# Minibinder mutations against a Lichenibacterium DUF4440 domain-containing protein

Target, a DUF4440 domain-containing protein from Lichenibacterium: MRHAIAIPILVALSGAAGATPAQRDAHMDDYLAIWSRNGAITPAIVSRLYARRVDYYGHAMSAEAVYRDKLAFTRAWPVRRYAAVPGTVTNDCGAGADRCRVTALMRWSRADGAGHSASGTNSVRLDLARQDGALKIVRESGAPASGRR

Starting minibinder: METIEGEYVVGKLVRVEAEDQVVSIRVNEDGSAEASARPKDADESEEVNLNDSPFAAIRRIKLTDDYVDYEVFLPGLTFRVRLRRKR

Here is the predicted structure of the unmutated complex.
Amino acid sequence: MRHAIAIPILVALSGAAGATPAQRDAHMDDYLAIWSRNGAITPAIVSRLYARRVDYYGHAMSAEAVYRDKLAFTRAWPVRRYAAVPGTVTNDCGAGADRCRVTALMRWSRADGAGHSASGTNSVRLDLARQDGALKIVRESGAPASGRR
Amino acid sequence: METIEGEYVVGKLVRVEAEDQVVSIRVNEDGSAEASARPKDADESEEVNLNDSPFAAIRRIKLTDDYVDYEVFLPGLTFRVRLRRKR
């Protein structure tokens, strides 16, 4: 596909009113695909997605710290796939919004290539706020649907 | 990288602490681990299963007759655990 410059997920998620369900799902799909590909995890991508200060799964972190965490995880778990469950994407980002939220159920798998693997379904939630003229992630969270595990 | 040391008995739960997290690990006879993590000040309902999470994980990096080494991945915190076997 000729989307050589990855549409910043935050920009796409803040798309204009009237976006179709398929367009909203494609934006979440693009976000999850970034984490499914090893070559996409760069300082530039992370700084475009994340605010300078982020609540990252309950930990106060800089965008650079998030980058290093994501990079370390992807190096340890080089086989990963993350995909939204169809029909579960929500996106309340409107034109001009200063804060909004995107959520999905995510089907996931990970493997290290040495016999360790796991898979399942989990929620993912991105809380966004405007910084430097763009909506950026200020909180990333997710949990098993039940929390019992 | 930080390595946290402890002891284990096969089939018994071991708790280790790293920064603001408590990690509970049960080592099986074959050296595999069943593990979960929670913030120190949270109750058990907030535990994350490290064997069944997209953003957290545990994997074995070494097993000997005397000890097992694991690498633990939590959002924002990665560390190693060495557990010496105790009868």

Every structure and binding outcome described here was computed, and none was measured.

## Gln21Thr + Ser45Asn

The first candidate, Gln21Thr + Ser45Asn, left predicted affinity about where it was. Neither original binder residue had a steady contact with the target. Thr21, on strand 3, only grazed target His59, and Asn45, in a loop, only grazed target Arg149, so these polar swaps apparently added little. The starting design remained the running best.

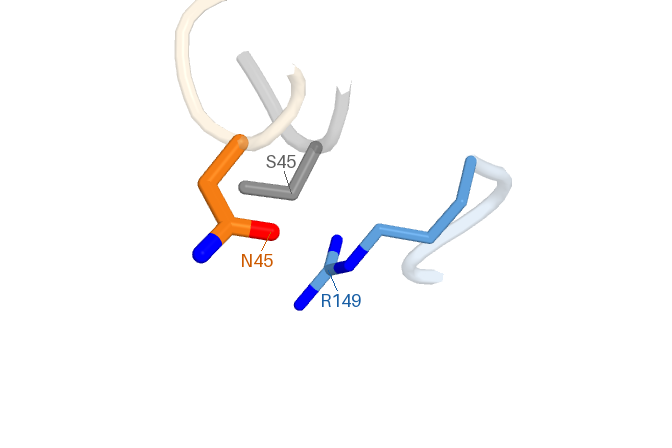
Ser45Asn is shown near target Arg149, with the old side chain in gray, the new one in orange and the target in blue. Throughout, dashed lines are the polar contacts of just the one model drawn; the text follows the consensus of the predictions, so the two can differ.

## Arg60Tyr

Arg60Tyr was predicted to be neutral. On binder strand 5, Arg60 had brushed target His116, whereas tyrosine packed against it. An aromatic ring is a reasonable partner for histidine, but the fuller contact brought no clear advantage, and the mutation was not kept.

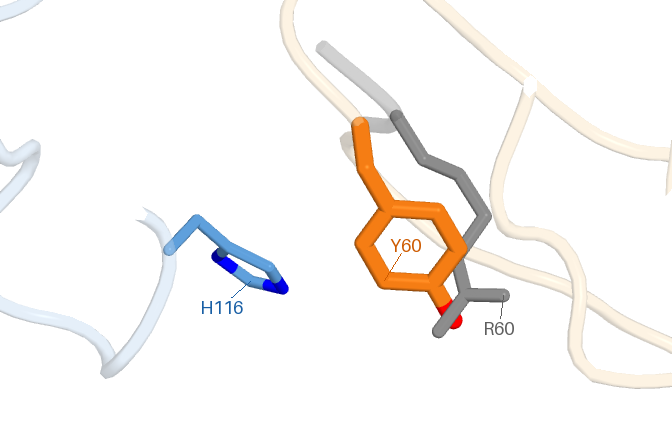
Arg60Tyr is shown with target His116.

## Ser53Glu + Gly76Trp

With Ser53Glu + Gly76Trp, the modelled interaction got stronger. Binder loop residue 53 hydrogen-bonded to target Arg110 through its backbone both before and after, and the glutamate formed no salt bridge. In another loop, Gly76 had made a backbone hydrogen bond to target Asp69. Trp76 instead packed on target Tyr57, His59 and Met61 and hydrogen-bonded to His59. Binder Asp20 also gained a hydrogen bond to that histidine, while binder Pro54 lost its backbone bond to target Tyr82.

Covering an aromatic and hydrophobic patch where glycine had offered no side chain is a plausible source of the gain, although the mutations were not tested separately. This candidate became the running best.

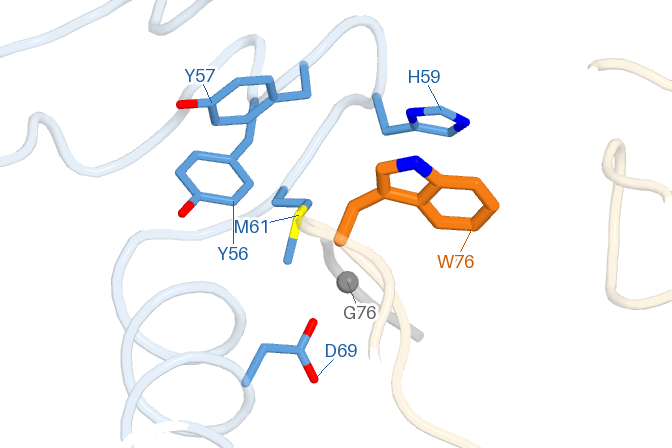
Gly76Trp is shown among target Tyr56, Tyr57, His59, Met61 and Asp69.

## Ala57Gly

Predicted affinity hardly moved with Ala57Gly. The alanine on binder strand 5 had packed on target Trp77, and glycine kept only glancing contact with that residue and target Arg110. Meanwhile, binder Pro54 packed on target Tyr82 and recovered its backbone hydrogen bond there. The loss and gain may have cancelled, and the running best was unchanged.

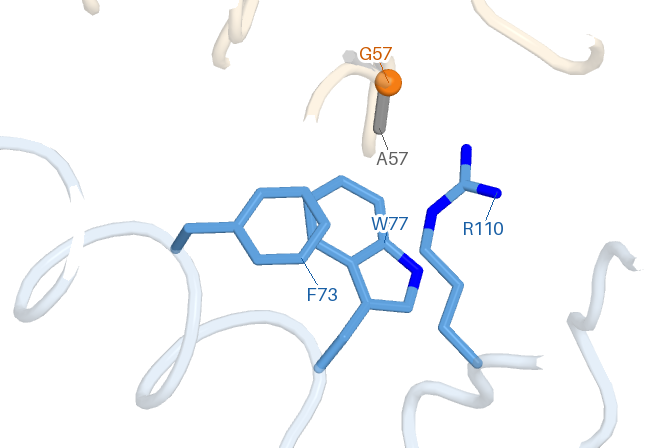
Ala57Gly is shown with target Phe73, Trp77 and Arg110.

## Phe73Asn

Phe73Asn was about level with the running best by the score. The binder's Phe73, on strand 6, had packed on the target's own Phe73 and on Ala76 and Trp77, all on a helix or just beyond it. Asparagine still packed on target Phe73 and hydrogen-bonded to Trp77, whose indole NH can donate to an amide oxygen.

Binder Ala57 gained packing on target Phe73, and binder Arg59 on target Asp112, while binder Phe55 lost contact with target Tyr57. A smaller polar residue thus seemed able to stand in for the ring, but the mutation was not adopted here.

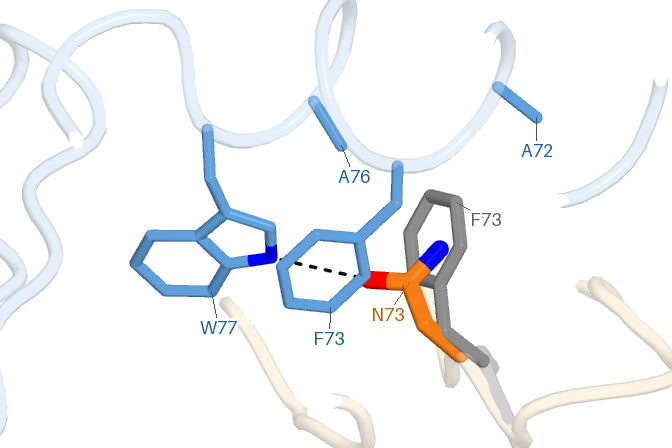
Phe73Asn is shown against target Ala72, Phe73, Ala76 and Trp77.

## Leu50Tyr + Phe55Val + Ala56Asp + Ala57Gly

Predicted affinity fell sharply for Leu50Tyr + Phe55Val + Ala56Asp + Ala57Gly, and the binder could not be placed reliably on the target. In the running best, binder loop residues Leu50 and Ala56 had made backbone hydrogen bonds to target Arg110. Binder Phe55 had packed on target Tyr57, Tyr82 and Met106, and Ala57 on target Trp77.

Ala57Gly alone had been neutral, so suspicion fell on the loop mutations. Valine has much less reach than phenylalanine, and aspartate puts a charge where a methyl group had been, but no single cause could be identified. The candidate was dropped.

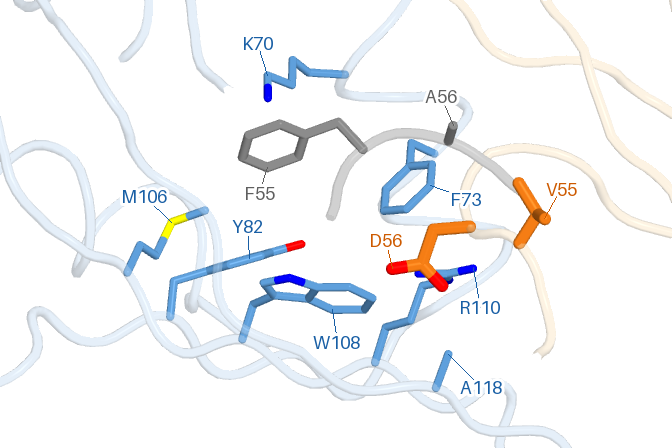
Phe55Val + Ala56Asp is laid onto the earlier design's pose, near target Phe73, Tyr82, Met106, Trp108 and Arg110.

## Asn49Gln + Ala57Arg

Asn49Gln + Ala57Arg was predicted to be strongly deleterious, and no dependable binding mode emerged. Binder loop residue Asn49 had no steady target contact in the running best, while Ala57 lay against target Trp77. A long, positive arginine may have been hard to fit there, especially near target Arg110, though it was never tried alone. Neither mutation was kept.

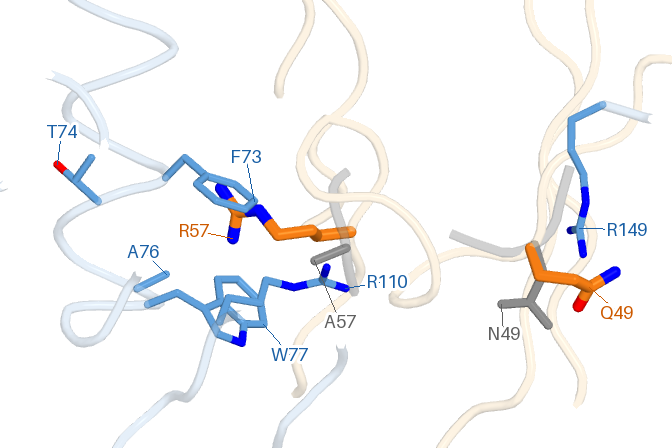
Asn49Gln + Ala57Arg is laid onto the earlier design's pose, with target Phe73, Trp77, Arg110 and Arg149.

## Val22Ile + Asn51Asp + Ala57Gly + Phe73Asn

The candidate Val22Ile + Asn51Asp + Ala57Gly + Phe73Asn was predicted to bind more tightly. In the binder loop, Asn51 had hydrogen-bonded to target Arg110. Asp51 formed a salt bridge with it and also packed on target Ala118. Residue 22, on strand 3, made no steady target contact as valine or isoleucine.

The other mutations behaved much as they had singly. Gly57 loosened the contact with target Trp77, Asn73 hydrogen-bonded to that tryptophan while packing on target Phe73, and binder Pro54 regained its packing and backbone bond with target Tyr82. Since each had been neutral alone, the new charge pair is an attractive explanation, but a joint effect or a contribution from Ile22 cannot be excluded. All four mutations entered the running best.

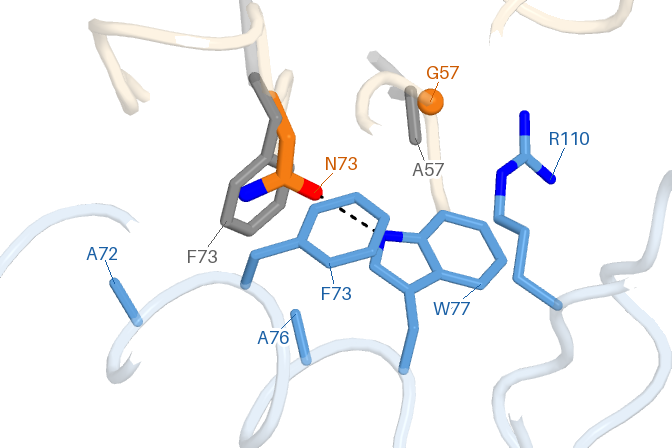
Ala57Gly + Phe73Asn is shown with target Ala72, Phe73, Ala76, Trp77 and Arg110.

## Phe55Leu + Thr78Phe

The modelled interaction became much weaker with Phe55Leu + Thr78Phe, to the point that the binder's position was uncertain. Binder Phe55 had rested on target Tyr57, Tyr82 and Met106, and Thr78, on strand 7, had just reached target Ala72. Leucine is hydrophobic but lacks a flat ring to lay against tyrosines, while phenylalanine at 78 may have crowded the target helix. Either could have been responsible, and both were discarded.

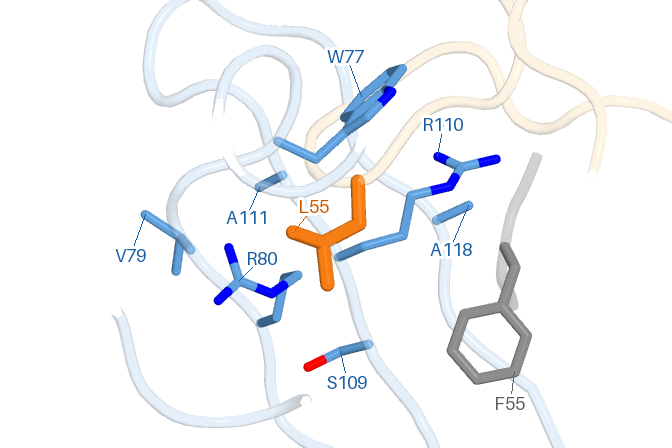
Phe55Leu is laid onto the earlier design's pose, near target Trp77, Val79, Arg110 and Ala118.

## Pro54Gln

On its own, Pro54Gln caused a steep fall in predicted affinity. The binder's loop proline had nestled among target Tyr82, Met106, Trp108 and Asn122, with a backbone hydrogen bond to Tyr82. Glutamine only skimmed target Ser119 and Gly147, and the binder shifted. Binder Val48 gained packing on target Pro144, but binder Leu50 lost its backbone bond to target Arg110, and Phe55 came away from target Met106.

Proline probably both filled this largely hydrophobic pocket and held the loop in shape, jobs that a flexible polar side chain would do poorly. Pro54 was retained.

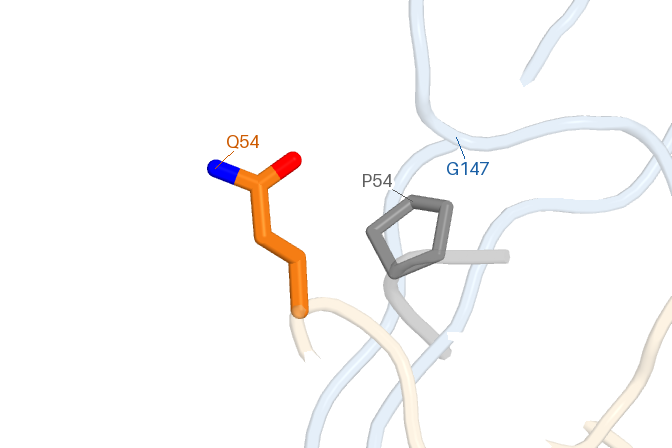
Pro54Gln is shown near target Gly147, with the old binder laid onto the new pose.

## Ala56Phe + Leu74His

Ala56Phe + Leu74His was far inferior by the score and yielded no trustworthy model of the complex. Binder Ala56 had hydrogen-bonded to target Arg110 through its backbone, and Leu74, on strand 6, had made slight contact with target Asp69. A bulky ring at 56 might have kept the loop backbone from approaching Arg110, but the polar substitution at 74 could also have mattered. The running best stayed in place.

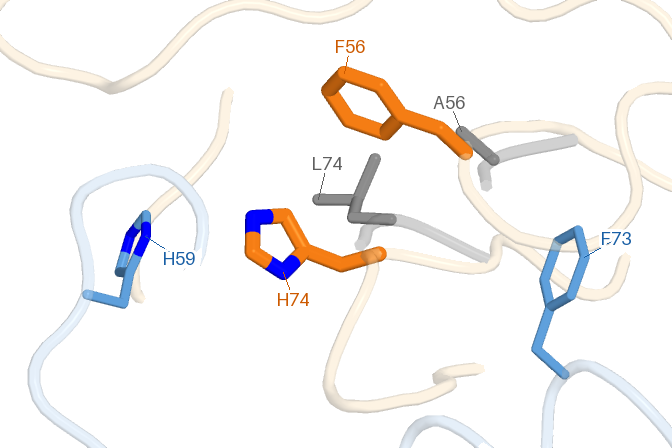
Ala56Phe + Leu74His is laid onto the earlier design's pose, with target His59 and Phe73.

## Pro54Glu + Ala56Met + Arg59Ala + Leu74Tyr

Much weaker binding was predicted for Pro54Glu + Ala56Met + Arg59Ala + Leu74Tyr, with no reliable placement of the binder. The candidate put a charge in place of the pocket-filling proline, enlarged residue 56 beside target Arg110, and enlarged residue 74 near target Asp69. It also cut back binder Arg59, whose long side chain had reached from strand 5 to pack on target Ala76, Trp77, Asp112 and His116. Losing Pro54 may have been enough, given the glutamine result, so little could be learned about the other mutations. None was carried forward.

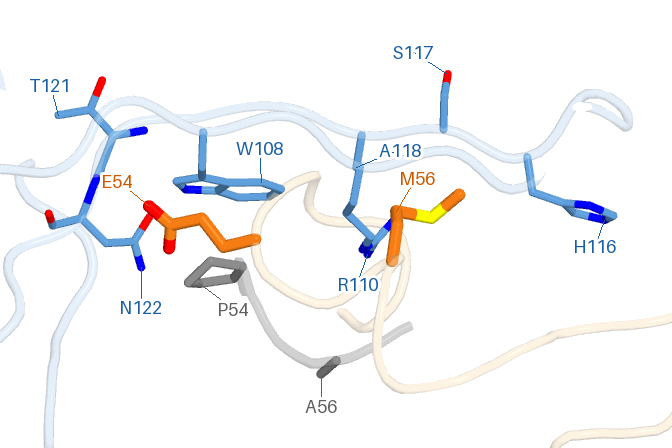
Pro54Glu + Ala56Met is laid onto the earlier design's pose, near target Trp108, Arg110, His116, Ala118 and Asn122.

## Ala56Gln

The single mutation Ala56Gln was predicted to be highly deleterious. Where alanine had made a backbone hydrogen bond to target Arg110, glutamine had no steady target contact, and the binder moved. Other loop contacts went too: binder Asp51 left target Ala118, Asp52 lost its backbone bond to target Asn122, and Pro54 stopped packing on target Tyr82.

The result suggests that a residue bonding through its backbone can still need a small side chain for the loop to seat. That reading also fits the candidates with aspartate, phenylalanine or methionine here. Ala56 was retained.

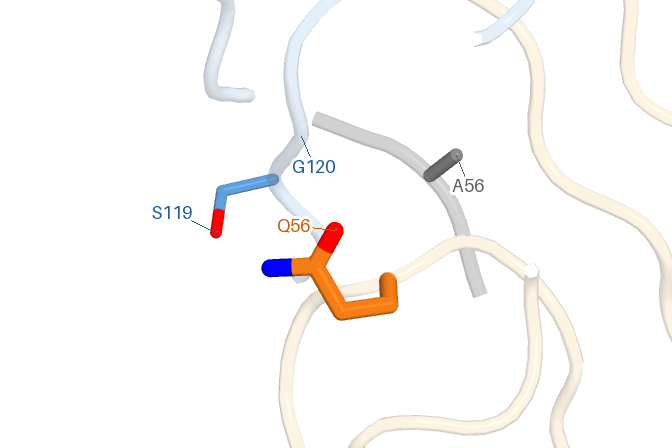
Ala56Gln is shown near target Ser119 and Gly120, with the old binder laid onto the new pose.

## Trp76Pro

Predicted affinity rose with Trp76Pro. In the running best, binder Trp76 had packed on target Tyr56 and His59 and hydrogen-bonded to the histidine. Proline gave up that bond but packed on both residues and on target Met61. Binder Val48 gained packing on target Ala143 and Pro144, and Glu53 regained a backbone bond to target Arg110. In exchange, binder Phe55 lost target Tyr57, and Leu77 lost a backbone bond to target Asp69.

The patch apparently did not need a large aromatic partner. A compact ring following binder Pro75 may have stiffened the loop while still covering the surface. This candidate became the running best.

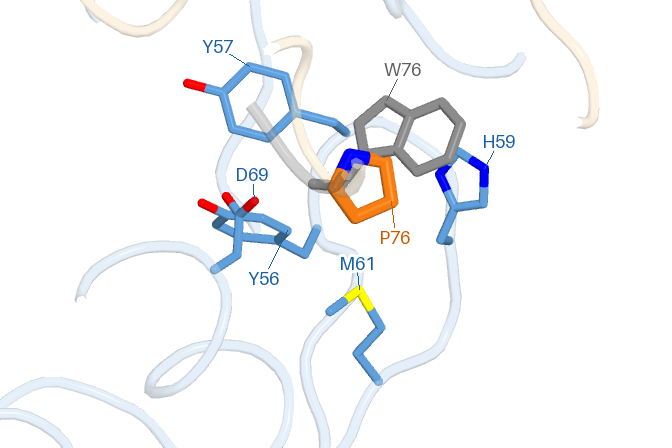
Trp76Pro is shown among target Tyr56, Tyr57, His59, Met61 and Asp69.

## Pro54Ser + Thr78Tyr

Pro54Ser + Thr78Tyr was predicted to bind far more weakly, and its position on the target was unresolved. Binder Pro54 had occupied the pocket of target Tyr82, Met106, Trp108 and Asn122, and Thr78 had by now packed on target Ala72. Serine offers neither proline's nonpolar ring nor its rigidity, in keeping with the other replacements at 54. Crowding by tyrosine at 78 remained possible as well, and the candidate was set aside.

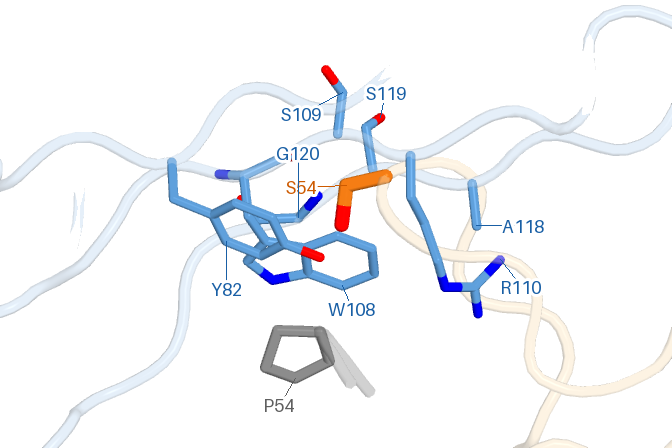
Pro54Ser is laid onto the earlier design's pose, near target Tyr82, Trp108, Arg110 and Ala118.

## Gly57Ala

Restoring the original residue with Gly57Ala made the modelled interaction much weaker. Glycine had only brushed target Trp77 and Arg110, whereas alanine packed on target Phe73 in a shifted complex. Binder Asp20 lost its hydrogen bond to target His59, Val48 left target Ala143 and Pro144, and binder Arg59 came close to the like-charged target Arg75. New hydrogen bonds from binder Glu19 to target His59 and from the Pro54 backbone to target Arg110 did not make up the difference.

The same exchange in the other direction had been neutral earlier, so its effect depended on the rest of the design. The mutations adopted since may have left less room for a methyl group, although the contacts do not establish this. Gly57 was retained.

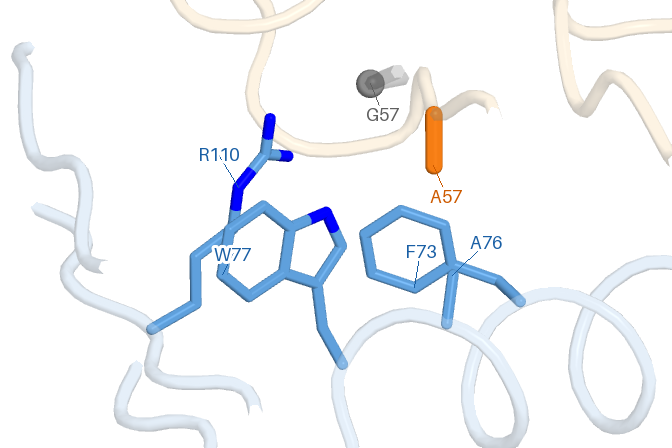
Gly57Ala is shown with target Phe73, Ala76, Trp77 and Arg110.

## Final design

The best design overall came from the Trp76Pro candidate and differed from the start by Val22Ile + Asn51Asp + Ser53Glu + Ala57Gly + Phe73Asn + Gly76Pro. It was predicted to bind far more tightly than the starting design, with a confidently modelled interface.

Final sequence: METIEGEYVVGKLVRVEAEDQIVSIRVNEDGSAEASARPKDADESEEVNLDDEPFAGIRRIKLTDDYVDYEVNLPPLTFRVRLRRKR

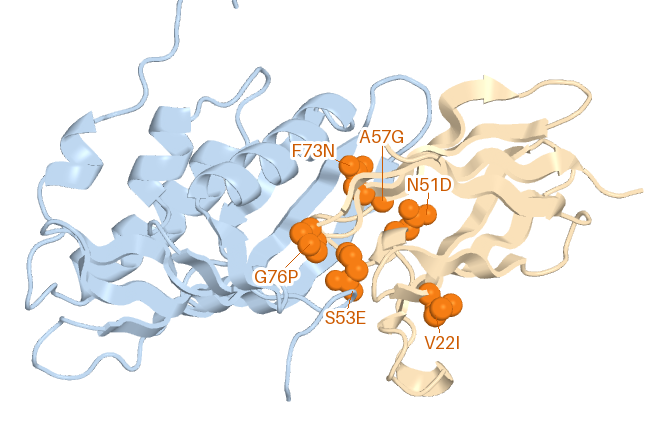
The final complex is shown with the target in pale blue, the binder in pale orange and the side chains that differ from the start as orange spheres.

## What the predictions favor

The predictions favored preserving the binder loop from 50 to 56. The backbones of Leu50, Glu53 and Ala56 hydrogen-bonded to target Arg110, while Asp51 supplied a negative partner for it. Rigid, nonpolar Pro54 suited the pocket of target Tyr82, Met106, Trp108 and Asn122, and residue 56 fared best as a small alanine. Aromatic Phe55 finished against target Trp35 and Tyr82, though it was never replaced in isolation.

Around target Phe73 and Trp77, the preferred design had glycine at binder position 57, the long Arg59, and Asn73, which did about as well as phenylalanine when tested alone. At the target patch of Tyr56, Tyr57, His59 and Met61, the models favored the compact rings of binder Pro75 and Pro76, with Asp20 hydrogen-bonding to the histidine.

The clearest changes to avoid were replacing Pro54, enlarging Ala56, and adding a side chain at 57 in the final background. Aliphatic residues at 55 and aromatic ones at 74 or 78 appeared only in combinations with poor predictions, so they warrant caution. Changes at the fringe positions 21, 45 and 60 offered no clear predicted benefit.